The binding site on this DUF3502 domain-containing protein from Lachnospiraceae poses a problem of hydrophobic fit. Its helices present aromatic and aliphatic side chains among polar and charged ones, and a binder must cover the nonpolar surface without burying unpaired charges.

The target sequence, which may be one domain of the protein, is: MINMPPPVDTLVPGLAFEGEDAKIVTEGTLTIGGYVSQAQVQFIDGNLDIEKDWDAYIQKLKDMGVEEYIAAYQRGYDAYMAAAEAAGN

The starting design is a 63-residue minibinder: SVTLEDLSKYMKKRFSRVVKIAKKIRKEKDPKIREELKRELKAETSPKFSNFVLELLERSHKS

This is the structural model for those sequences.
């Protein structure tokens, strides 16, 4: 079961982000997460239609920097996995 | 690595199922069937997200 519909519903506890990535993730969690929650309410209550409005929803996420957010999160995950692998060798 | 396009396709498919179940719950008047639909919703997504959806639906009934 995947719990990704809310962007910040807890993905990988204990991740640490460094430098600019920490800023990107912290700020993105608040701004992008808030928008996603608002949009999901609108889809659930029928004010937005999945088939008609999904592309615009994704474009808005891009405008808010979601691609940079995903990349920063992926870098933190990759670094965590690399550190765990080295420690457990 | 995960692209937004891959994530979008996956999220759209999963979220579309959630929205369809929520629409059924909203329209269903039989409490027994409504509870079955709530169980179906919980099987489609995480406990946190299913609770979020159910709280939205309950607020429309209470307020």
């Amino acid at each position: 079961m995947i719990n990704m519909p809310p962007p910040v519903d807890t993905l990988v506890p204990g991740l640490a982000f460094e430098g600019e990535d920490a800023k990107i993730v912290t700020e993105g969690t608040l701004t992008i997460g808030g928008y996603v929650s608002q949009a999901q309410v609108q889809f659930i209550d029928g004010n937005l239609d999945i088939e008609k409005d999904w592309d615009a929803y994704i474009q808005k996420l891009k405008d808010m920097g979601v691609e940079e957010y995903i990349a920063a999160y992926q870098r933190g995950y990759d670094a965590y996995m690399a550190a765990a692998e080295a420690a457990g060798n | 690595s995960v692209t937004l396009e891959d994530l979008s396709k996956y999220m759209k498919k999963r979220f579309s199922r959630v929205v369809k179940i929520a629409k059924k719950i909203r329209k269903e008047k039989d409490p027994k069937i409504r509870e079955e639909l709530k169980r179906e919703l919980k099987a489609e997504t995480s406990p946190k997200f299913s609770n979020f959806v159910l709280e939205l639906l309950e607020r429309s009934h209470k307020s």

Initially, binder helix 1 supplies most of the interface, running from Leu4, against target Ile58 and Ile70, to Arg26, which hydrogen-bonds to the backbone of target Ile44. Each candidate makes one binder mutation in the parent sequence, the best design so far. All structures and outcomes here are computed predictions, not assay measurements.

## Candidate 1: position 16

Mutating serine 16 to glutamate makes binding less likely, by the model. This helix 1 residue goes from grazing target Ile50 to resting against it, while binder Lys12 loses its salt bridge to target Glu51. Placing a carboxylate beside a hydrophobic side chain may be the cost.

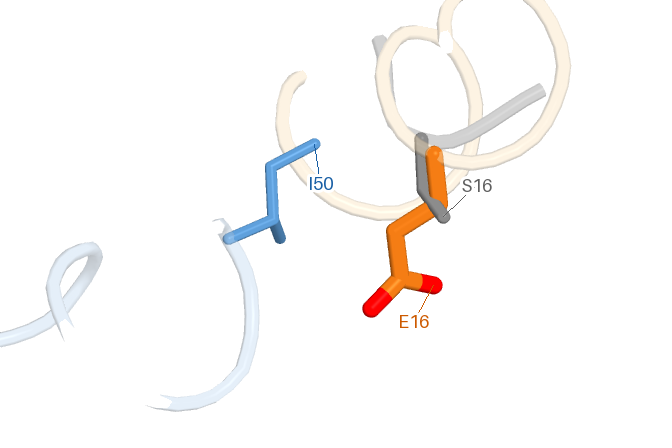
Serine 16 to glutamate near target Ile50, with the old side chain gray, the new one orange and the target's residues blue. Dashes in these pictures mark polar contacts in a single prediction; only those that persist from model to model count as bonds in the text.

## Candidate 2: position 11

Changing methionine 11 to tyrosine leaves the predicted likelihood of binding about the same. Methionine reaches from helix 1 to target Trp54, whereas tyrosine meets target Pro5. One nonpolar contact may offset the other, and the parent sequence keeps methionine.

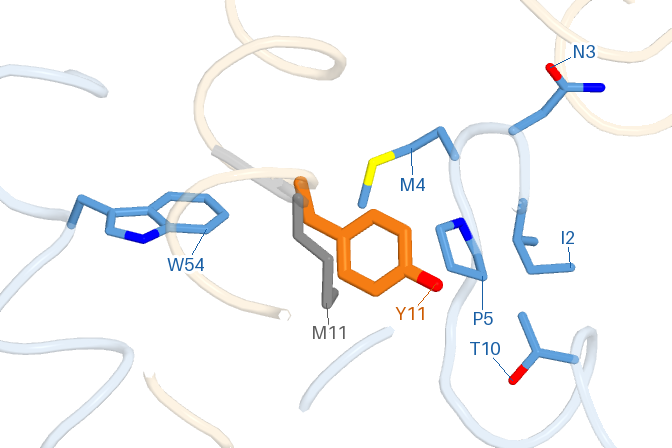
Methionine 11 to tyrosine, with target residues including Pro5 and Trp54.

## Candidate 3: position 54

With leucine 54 to phenylalanine, the model finds the design much more likely to bind. Leucine has no stable target contact, but the new ring on helix 3 lies against target Tyr73 and Tyr77, suggesting favorable aromatic packing. The binder repositions: its Val2 and Leu7 reach target Ile70, and its Phe15 leaves target Ile44 and Ile50. This candidate becomes the parent sequence.

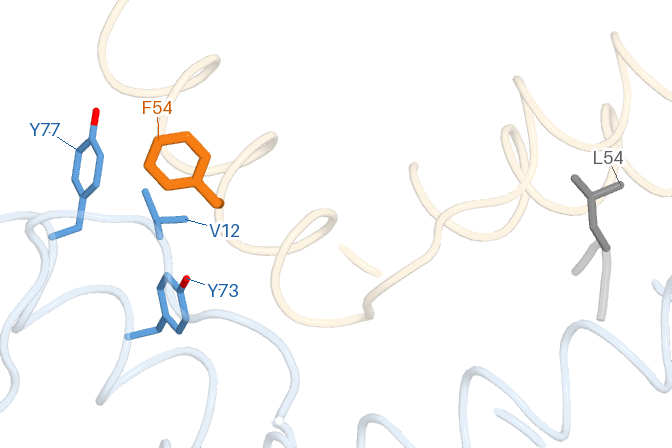
Leucine 54 to phenylalanine near target Val12, Tyr73 and Tyr77, with the old binder overlaid on the new pose.

## Candidate 4: position 57

Predicted binding becomes much less likely on mutating leucine 57 to isoleucine. Leucine on helix 3 contacts target Tyr73, Gln74 and Tyr77, while isoleucine holds none of them. The pose changes, returning binder Phe15 to target Ile44 and Ile50. Since these side chains are isomers, the loss probably reflects shape, with isoleucine branching too near the backbone.

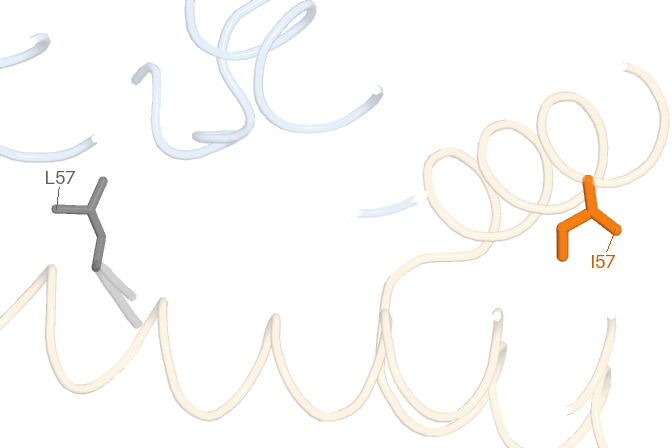
Leucine 57 to isoleucine, with the old binder overlaid on the new pose and no target residue near enough to draw.

## Candidate 5: position 49

The mutation of phenylalanine 49 to histidine leaves the design about as likely to bind, by the model. Phenylalanine sits among target Ile32, Gly33, Val36, Val66 and Tyr69, whereas histidine has no lasting partner. Other contacts may compensate, since binder Asn51 gains a hydrogen bond to target Tyr73 and binder Phe52 reaches target Val36. The parent sequence keeps Phe49.

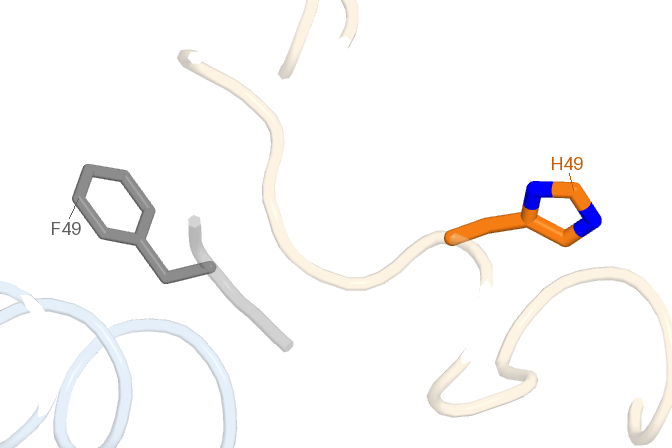
Phenylalanine 49 to histidine, with the old binder superimposed on the new pose and no target residue in drawing range.

## Candidate 6: position 2

Changing valine 2 to leucine makes binding much less likely in the model. From the binder's N-terminal loop, valine contacts target Ile70 and forms a backbone hydrogen bond with target Gln74. Leucine only brushes them, and the binder shifts, bringing its Phe15 back to target Ile44 and Ile50. The longer side chain may not fit where compact valine does.

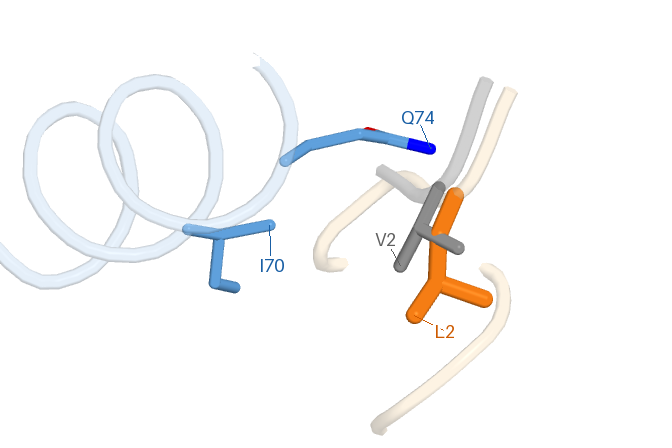
Valine 2 to leucine beside target Ile70 and Gln74.

## Candidate 7: position 53

The modelled chance of binding is essentially unchanged by valine 53 to phenylalanine. This helix 3 position keeps target Tyr73 and exchanges target Tyr69 for Ile70, which binder Val2 no longer contacts. The ring seems to redistribute packing without improving it, and is not retained.

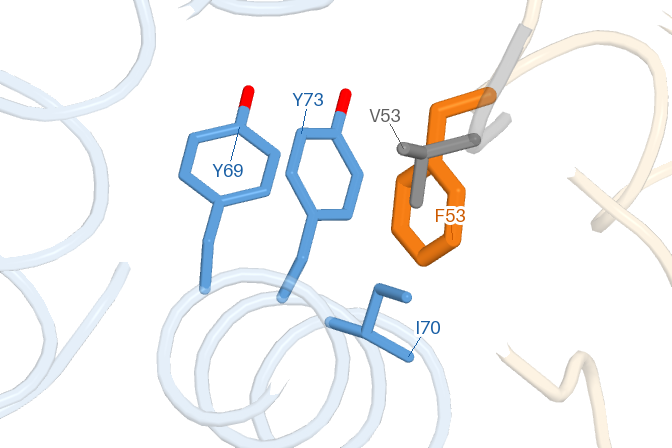
Valine 53 to phenylalanine with target Tyr69, Ile70 and Tyr73.

## Candidate 8: position 7

Mutating leucine 7 to arginine gives a design predicted to be much less likely to bind. Both side chains touch target Ile70 from helix 1, but the binder moves, and its Val2 loses target Ile70 and Gln74. A charged group is probably hard to accommodate against this nonpolar patch.

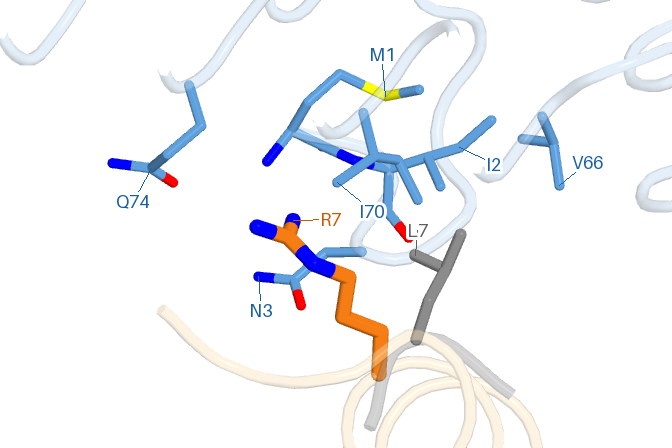
Leucine 7 to arginine, with target residues including Val66, Ile70 and Gln74.

## Candidate 9: position 60

By the model, serine 60 to lysine makes binding neither more nor less likely. Neither residue, near the end of helix 3, holds a target contact, so the added charge probably stays in solvent. The parent sequence stands.

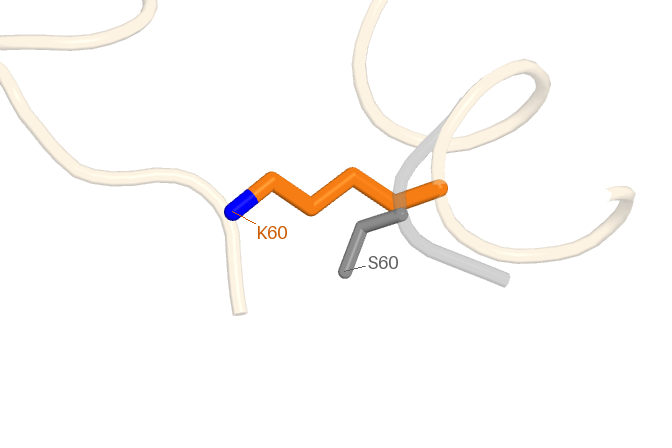
Serine 60 to lysine, with no target residue close enough to show.

## Candidate 10: position 11

Changing methionine 11 to leucine makes the design more likely to bind, by the model. Methionine touches target Trp54 and Tyr57, while leucine keeps only Trp54. Elsewhere, binder Ser50 gains a backbone hydrogen bond with target Tyr73. The local contacts do not explain the gain, although the less flexible leucine may settle against the indole ring at lower cost. This candidate, carrying Leu11 and Phe54, becomes the parent sequence.

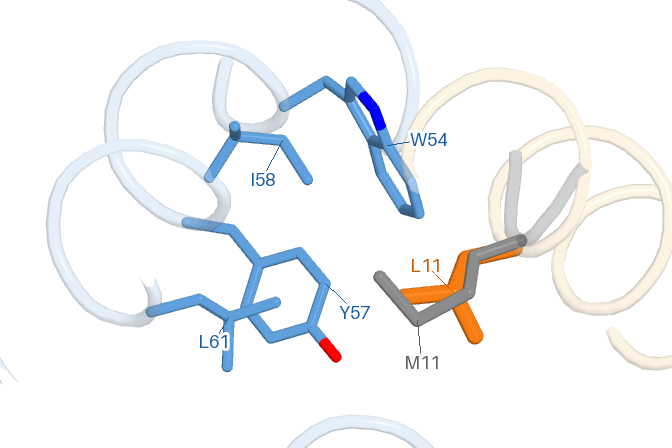
Methionine 11 to leucine among target Trp54, Tyr57, Ile58 and Leu61.

## Candidate 11: position 51

Predicted binding is about equally likely after mutating asparagine 51 to leucine. Asparagine on helix 3 only skims the target's Leu11, and leucine finds no steady partner. Added hydrophobicity appears to have little to cover here, so the mutation is not kept.

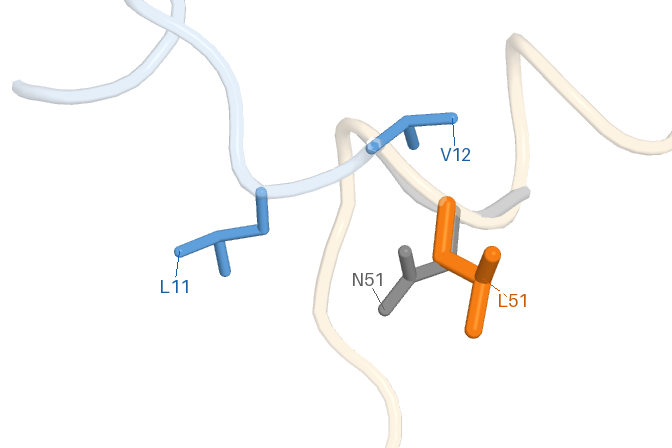
Asparagine 51 to leucine near target Leu11 and Val12.

## Candidate 12: position 7

With leucine 7 to lysine, binding is far less likely in the model. Contact with target Ile70 persists, but the pose shifts, separating binder Val2 from target Ile70 and Gln74, and binder Leu4 from target Ile58. Arginine causes these same losses, which suggests that positive charge is poorly tolerated here.

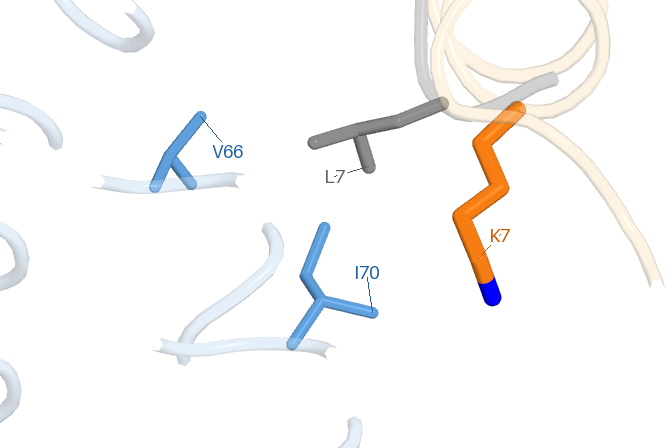
Leucine 7 to lysine beside target Val66 and Ile70.

## Candidate 13: position 51

The mutation of asparagine 51 to tyrosine has no clear effect on the computed likelihood of binding. A glancing contact with target Leu11 gives way to one with target Val12. Like leucine, tyrosine seems too peripheral here to matter, and the parent sequence keeps asparagine.

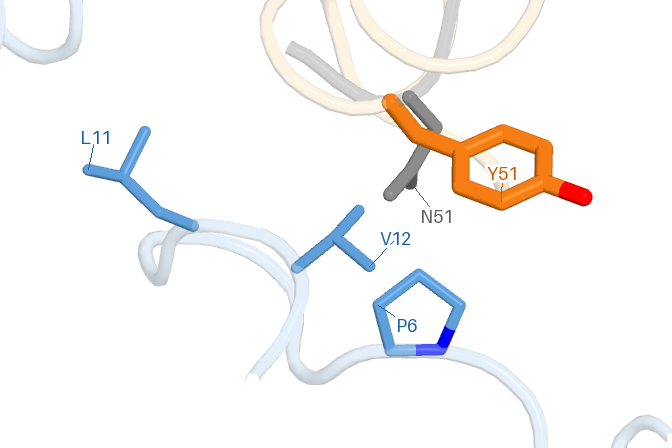
Asparagine 51 to tyrosine near target Pro6, Leu11 and Val12.

## Candidate 14: position 11

The model rates leucine 11 to valine as much less likely to bind. Valine still touches target Trp54, but the backbone hydrogen bond between binder Ser50 and target Tyr73 gives way to simple packing. These modest changes do not fully explain the large loss. Valine's shorter reach and lower helix propensity may both contribute.

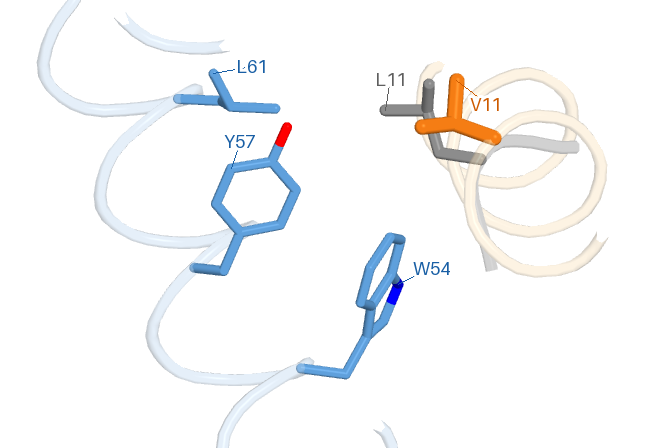
Leucine 11 to valine with target Trp54, Tyr57 and Leu61.

## Candidate 15: position 49

Mutating phenylalanine 49 to arginine makes predicted binding far less likely. Arginine abandons the hydrophobic patch around target Ile32, Val36 and Tyr69 and only grazes target Thr10 and Leu11. Binder Ser50 also loses its hydrogen bond with target Tyr73. Histidine vacates the same patch without penalty in an earlier parent sequence, so arginine's charge or length may matter more than the lost packing.

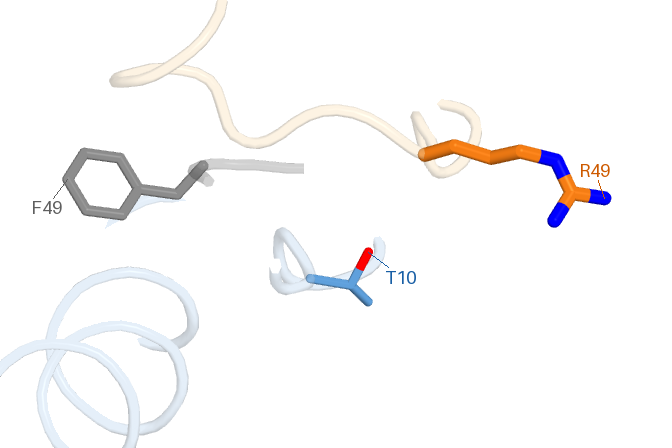
Phenylalanine 49 to arginine near target Thr10, with the old binder overlaid on the new pose.

## Candidate 16: position 49

Changing phenylalanine 49 to isoleucine leaves the design less likely to bind, by the model. Isoleucine keeps target Gly33 and Tyr69 but misses Ile32, Val36 and Val66, and the hydrogen bond from binder Ser50 is again lost. It may fill the patch only partly, without the compensation from binder Asn51 and Phe52 proposed for histidine.

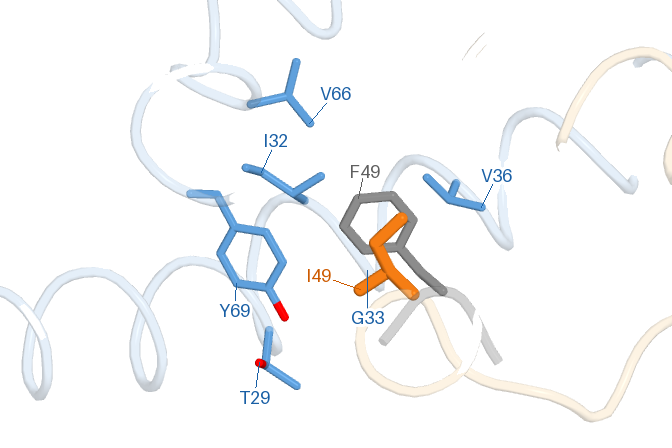
Phenylalanine 49 to isoleucine among target Thr29, Ile32, Gly33, Val36, Val66 and Tyr69.

## Candidate 17: position 8

After serine 8 to arginine, the modelled likelihood of binding stays about level. Serine on helix 1 hydrogen-bonds to target Trp54 and touches Ile58, while arginine lies against both and forms a salt bridge with target Asp55. The new charge pair may merely offset the lost hydrogen bond, and serine is retained.

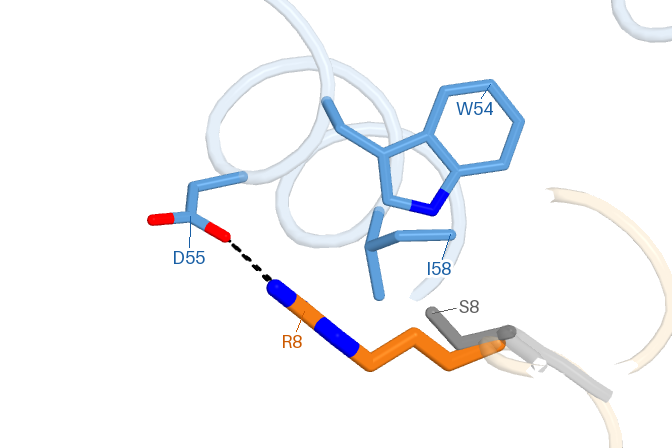
Serine 8 to arginine with target Trp54, Asp55 and Ile58.

## What the predictions favor

The best design is candidate 10, which combines leucine 54 to phenylalanine with methionine 11 to leucine. Its interface is confidently predicted, and by the model it is much more likely to bind than the starting design.

Its sequence is: SVTLEDLSKYLKKRFSRVVKIAKKIRKEKDPKIREELKRELKAETSPKFSNFVFELLERSHKS

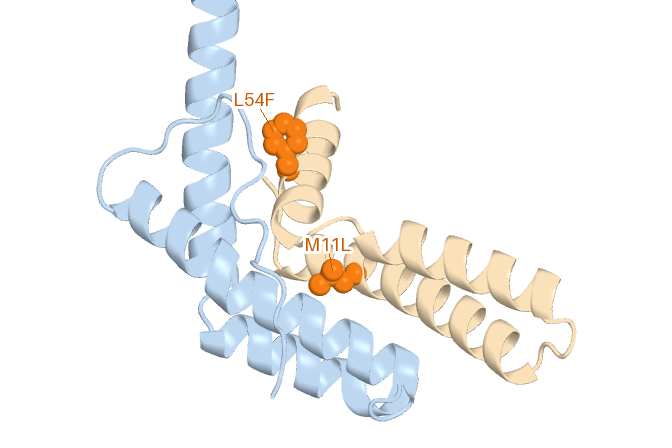
The whole final complex, with the target pale blue, the binder pale orange and the side chains that differ from the start as orange spheres.

The predictions favor a binder that engages this target with closely fitted nonpolar side chains on both helix 1 and helix 3. On helix 3, they favor an aromatic ring at position 54 and leucine at 57, both against target Tyr73 and Tyr77. Phenylalanine at 49 covers the patch around target Val36 and Tyr69, although histidine is tolerated in the one background tested.

Along helix 1 and the preceding loop, the preferred residues are compact Val2 and uncharged Leu7 against target Ile70, and Leu11 against target Trp54. Binder Leu4, Phe15, Val18, Val19 and Arg26 extend the interface, but their preferences are untested.

The model disfavors positive charge at binder positions 7 and 49, glutamate at 16, leucine at 2, and the beta-branched substitutions tried at 11, 49 and 57. Extra bulk at 51 or 53 and added charge at 8 or 60 bring no predicted benefit. Within the interface, shape appears to matter as much as hydrophobicity, since even a swap between similar aliphatic residues can displace the modelled binder.